The binder, a nanobody, covers one face of a bacterial GNAT family N-acetyltransferase: the end of a helix, the strands beside it and several neighbouring loops.

Target: MTEQISLRPATMADAECLLAWRNDEGTRLSSHTSEMIEMADHLNWLRASLSREDRHLYIAEQNHQAVGTVRADLAAGKWTLSWTVAPEARGKGVAHQMLNGIIKELNSPLLAEVKVGNIASMKVAERAGFILEKEDGGVLFYGHTGVSPG

Starting binder: QVKLEESGGGSVQAGGSLRLSCAASGHIYRISTMGWFRQVPGKEREGVARITSSLGLAWYADSVRDRFTISQDNAKNTVYLQMNSLKLEDTAIYYCTLLALLSPGDDTLYKVWGQGTQVTVSS

Every structure and binding outcome here is computed; none is measured. Numbering runs sequentially along each chain, without an antibody scheme. Each trial mutates the parent, the best binder so far, which stays unchanged unless a variant outperforms it.

## Trial 1: S54G

In the binder's CDR2, S54 rests against target E105. Would you regret ordering S54G? Probably: predicted binding is far worse. No reliable pose emerges. Glycine may leave this version of the loop too flexible.

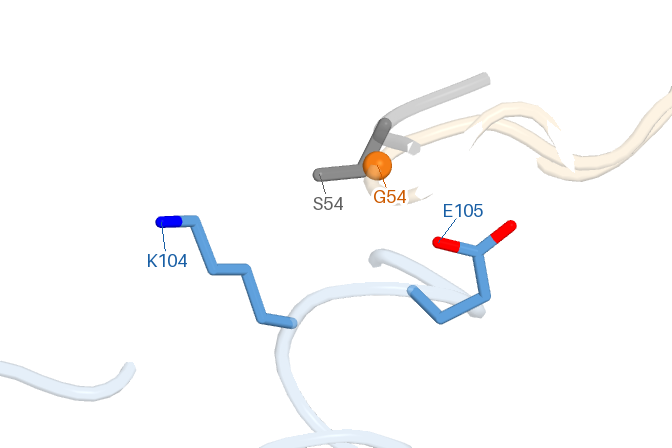
S54G near target K104 and E105, with the old side chain gray, the new residue orange and target residues blue. Only one of the repeated predictions is pictured each time, with dashes for its possible hydrogen bonds; the text follows the consensus of the predictions, so the two can differ.

## Trial 2: S32T

Binder S32, in CDR1, hydrogen-bonds to target W79 and the L106 backbone. Is S32T a weaker or stronger partner? Much weaker, the prediction suggests. Threonine only grazes the target, and binder I31 loses its bond to target N107. The extra methyl probably crowds a close fit.

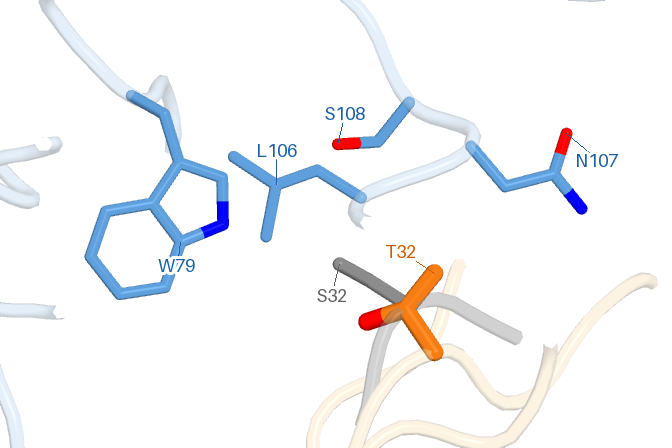
S32T with target W79, L106, N107 and S108.

## Trial 3: L57Y

Binder L57, in CDR2, lies against target L7, Y58 and E105, bonding to E105 through its backbone. What does L57Y do to complex formation? It is predicted to be strongly disfavoured. The variant finds no dependable placement, perhaps because tyrosine is too bulky here.

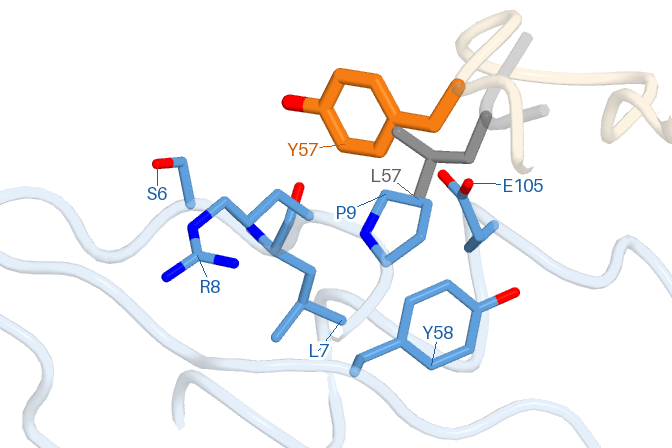
L57Y with target L7, P9, Y58 and E105.

## Trial 4: L101R

Binder L101, in CDR3, leans on target P109. Is L101R predicted to be the better binder? No, far worse. Its pose is uncertain; a long, charged side chain is probably a poor match for proline's nonpolar ring.

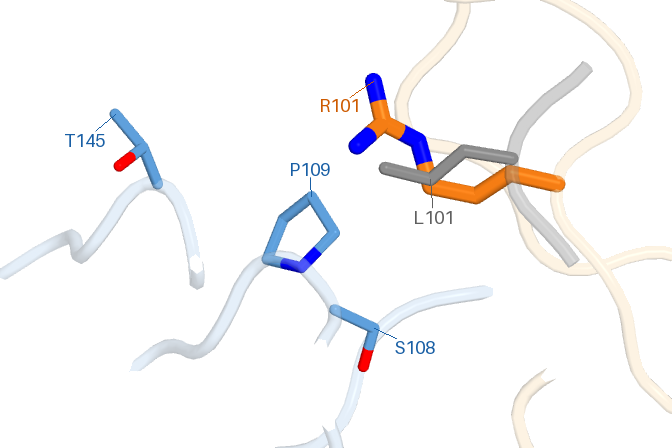
L101R with target S108, P109 and T145.

## Trial 5: R30M and S53I

Binder R30, in CDR1, hydrogen-bonds to target N107 and the G146 backbone, while CDR2's S53 only brushes target E105 and N107. Is R30M with S53I an order to regret? Probably, since modelled binding falls sharply. No convincing complex forms. Methionine cannot replace arginine's hydrogen bonds, but either mutation could be responsible.

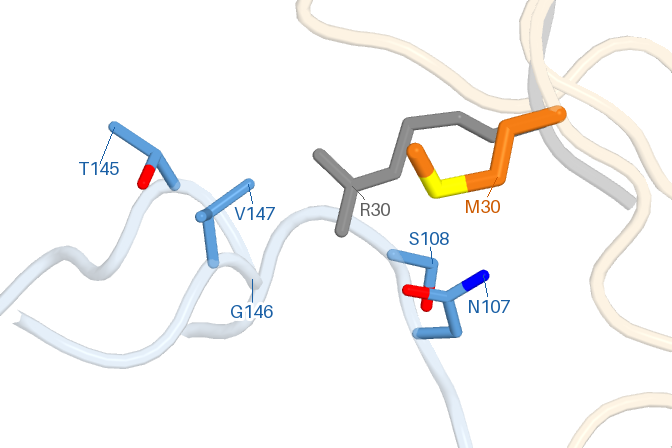
R30M with target N107, G146 and V147.

## Trial 6: T52G and D107P

Binder T52, in CDR2, touches and hydrogen-bonds to target E105; D107, in CDR3, forms a salt bridge with target K78 and touches P109. Do T52G and D107P make a weaker or stronger partner? Stronger, by prediction, and this becomes the parent.

Binder G52 bonds to target E105 through its backbone, and binder P107 rests on target K78. Binder S54 leaves E105, but S53 gains a backbone bond to it, while binder L55 and T108 reach target G101 and G77, respectively. Glycine may let CDR2 settle closer and proline may stiffen CDR3; their contributions cannot be separated.

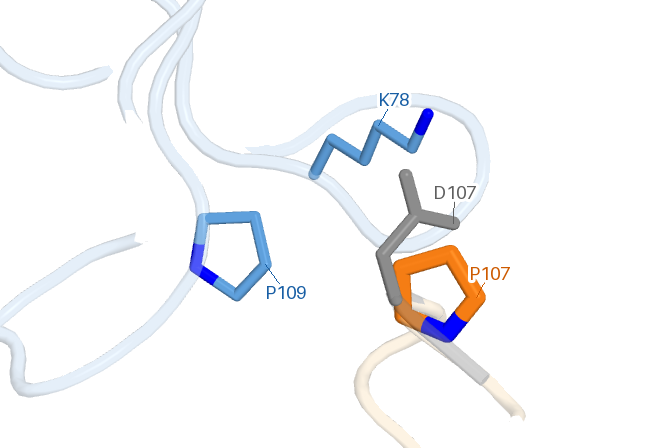
D107P with target K78 and P109.

## Trial 7: L101F and L109M

In the binder's CDR3, L101 touches target P109, and L109 sits against target G77, W79 and S108, with a backbone bond to G77. How do L101F and L109M affect complex formation? They are predicted to hinder it greatly. No trustworthy pose appears. Both replacements are hydrophobic, so shape may be the problem, at either position.

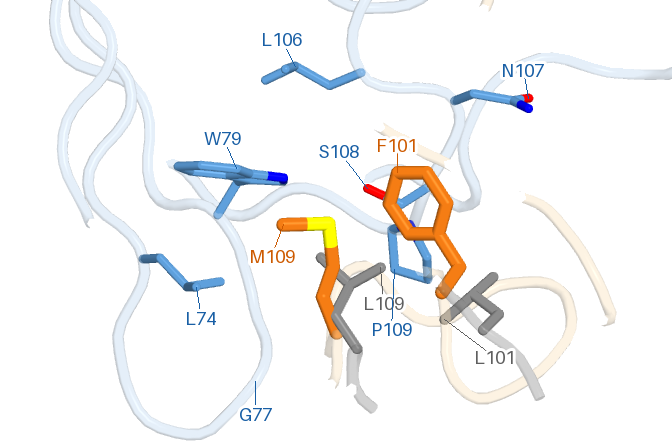
L101F and L109M with target L74, G77, W79 and P109.

## Trial 8: S54G

In the current parent, binder S54 touches target K104 and hydrogen-bonds to its backbone. Is S54G the better binder here? Yes, it is predicted better, and is carried forward.

Binder G54 makes a backbone-to-backbone bond with target E105, and binder L55 gains contact with target K104. The same mutation fares badly in trial 1, so context matters. Plausibly, the loop as rearranged in trial 6 can use glycine's freedom to wrap the helix end.

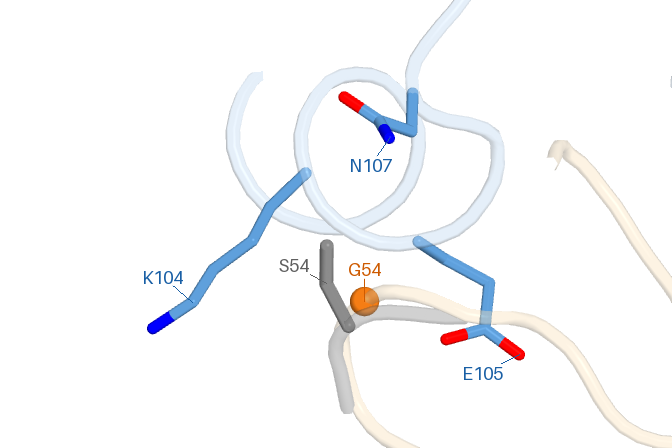
S54G with target K104, E105 and N107.

## Trial 9: S32D and P107M

Binder S32 bonds to target W79 and L106, and binder P107 touches target K78 and P109. Would ordering S32D with P107M be regrettable? Probably: expected binding is much poorer.

The binder adopts a different pose. Its D32 forms salt bridges with target R55 and R71, and its M107 lies on target T69, R71, S82 and W83. These contacts apparently cannot replace the original fit, and either mutation might drive the move.

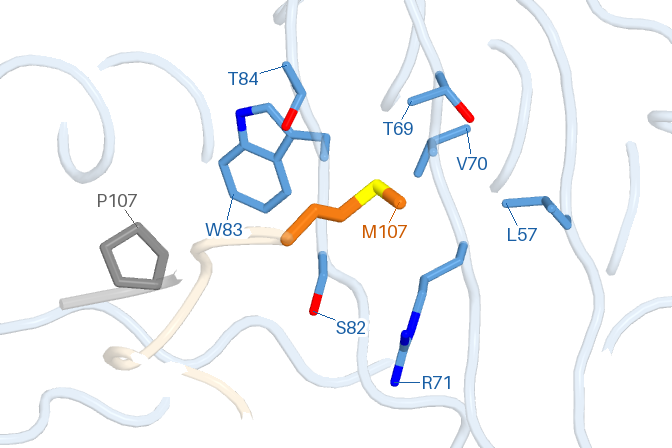
P107M with target T69, R71, S82 and W83.

## Trial 10: T33F

Binder T33, in CDR1, makes only glancing contact with target H56 and L106. Is T33F a weaker or stronger partner? Far weaker, in the model. Its placement is unresolved, suggesting that this gap cannot hold a ring.

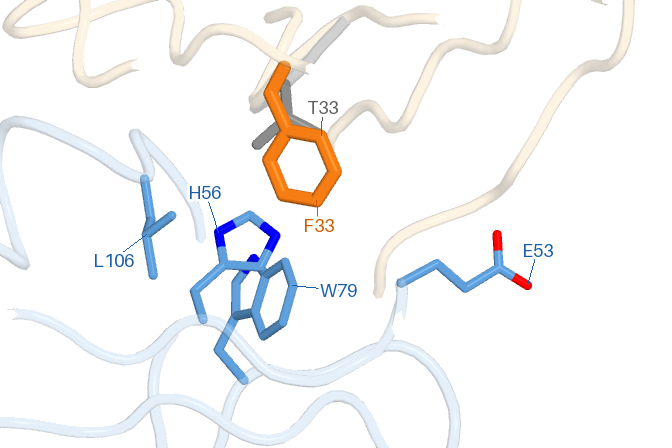
T33F with target E53, H56, W79 and L106.

## Trial 11: G52Y

Binder G52 meets target E105 through a backbone hydrogen bond. What happens to complex formation with G52Y? It is predicted to suffer badly. No clear pose results; tyrosine probably obstructs CDR2's close approach to the helix.

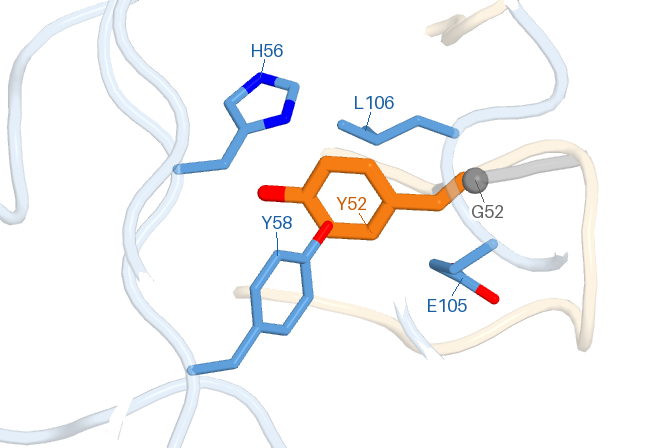
G52Y with target H56, Y58, E105 and L106.

## Trial 12: T33V and L57F

Binder T33 skims target H56 and L106, while binder L57 contacts target L7, P9, Y58 and E105. Does T33V with L57F give the better binder? No, it is predicted far worse.

Valine packs against target H56. Phenylalanine keeps target L7 and E105 but loses P9 and Y58. Together with L57Y, this suggests that rings fit poorly here, although T33V may share the blame.

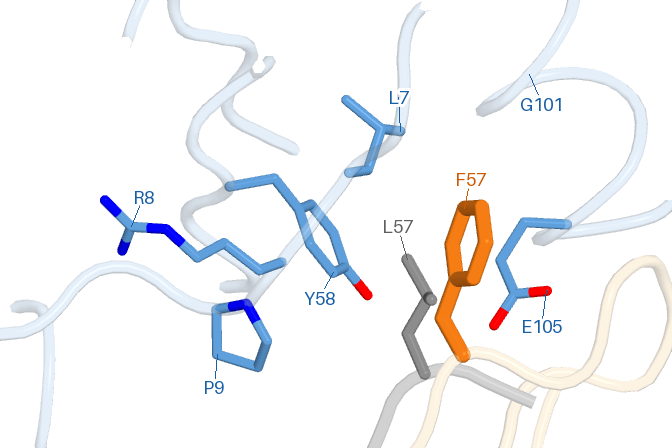
L57F with target L7, P9, Y58 and E105.

## Trial 13: L55Q

Binder L55, in CDR2, lies along target G101, K104 and E105, with a backbone bond to E105. Is L55Q something to regret ordering? Probably, as computed binding drops steeply.

Glutamine finds no lasting contact, the pose shifts, and binder R50 and W59 lose hydrogen bonds to the target. Leucine's nonpolar contact with the helix seems to anchor the loop.

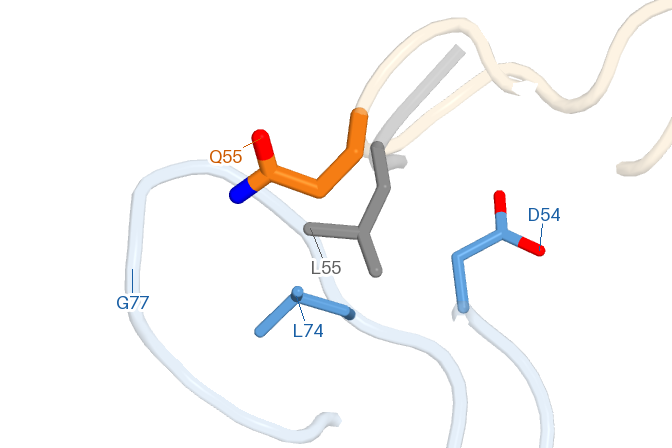
L55Q with target D54, L74 and G77.

## Trial 14: W59F

Binder W59, in CDR2, touches target L50 and hydrogen-bonds to its backbone. Is W59F a weaker or stronger partner? Stronger, the model indicates, so it becomes the parent.

Phenylalanine gives up that bond and nestles against target P9, H56, L57 and Y58, while binder R50 gains a bond to the target R52 backbone. The smaller ring seems to fit these strands better.

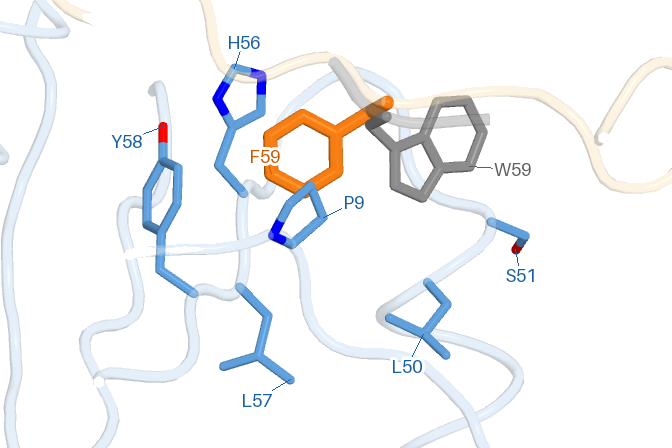
W59F with target P9, L50, H56, L57 and Y58.

## Trial 15: A58P and L109I

Binder A58, in CDR2, just reaches target P9; binder L109 touches target G77 and S108, with a backbone bond to G77. What do A58P and L109I do to complex formation? They are predicted to disfavour it heavily.

Proline still only grazes target P9, while isoleucine adds target L74 and W79. Binder R50 and D62 also gain contacts, but binder R30, G54 and P107 lose contacts with target G146, E105 and K78, respectively. Those losses may outweigh the gains; neither mutation is tested alone.

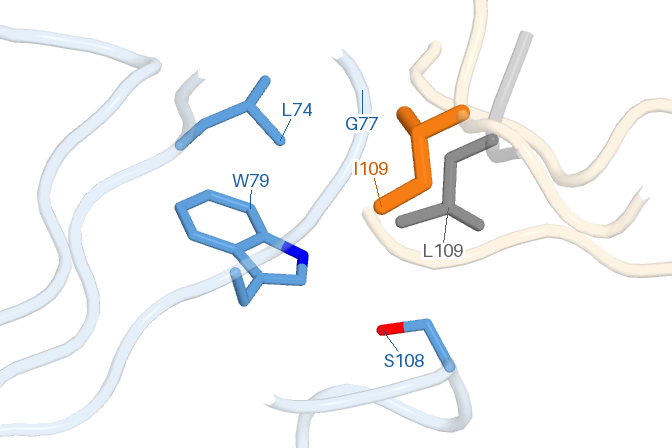
L109I with target L74, G77, W79 and S108.

## What the predictions favour

The best design carries T52G, S54G, W59F and D107P. It has a confidently modelled interface and is predicted to bind far better than the starting binder.

Best design: QVKLEESGGGSVQAGGSLRLSCAASGHIYRISTMGWFRQVPGKEREGVARIGSGLGLAFYADSVRDRFTISQDNAKNTVYLQMNSLKLEDTAIYYCTLLALLSPGDPTLYKVWGQGTQVTVSS

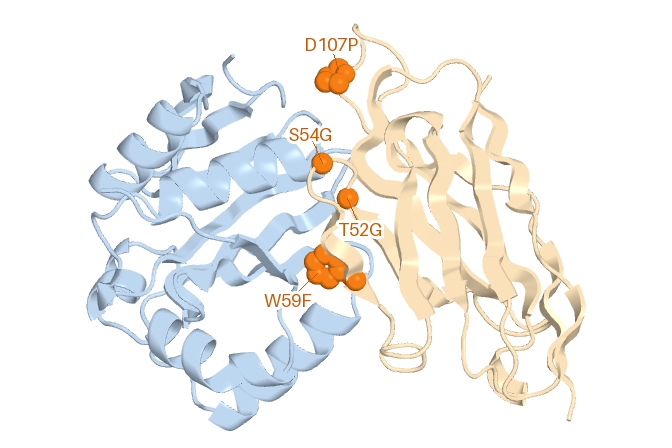
The final complex, with the target pale blue, the binder pale orange and mutated side chains as orange spheres.

The predictions favour a CDR2 that wraps target E105 in backbone hydrogen bonds, with glycines at binder positions 52 and 54; the latter helps only in the parent carrying T52G and D107P. They prefer leucine at binder 55 against the helix, leucine at 57 against target L7 and Y58, and phenylalanine at 59 on the strands.

Polar anchors in the modelled interface are binder R30 at target N107, the small S32 at target W79 and L106, and R50 at target E53 and H56. In CDR3, binder L99, L101, P107 and L109 supply nonpolar contact around target L74, G77, K78, W79 and P109.

The predictions discourage large rings at binder 33, 52 and 57, threonine at 32, glutamine at 55 and arginine at 101. Close fit appears to matter more to this target than added bulk.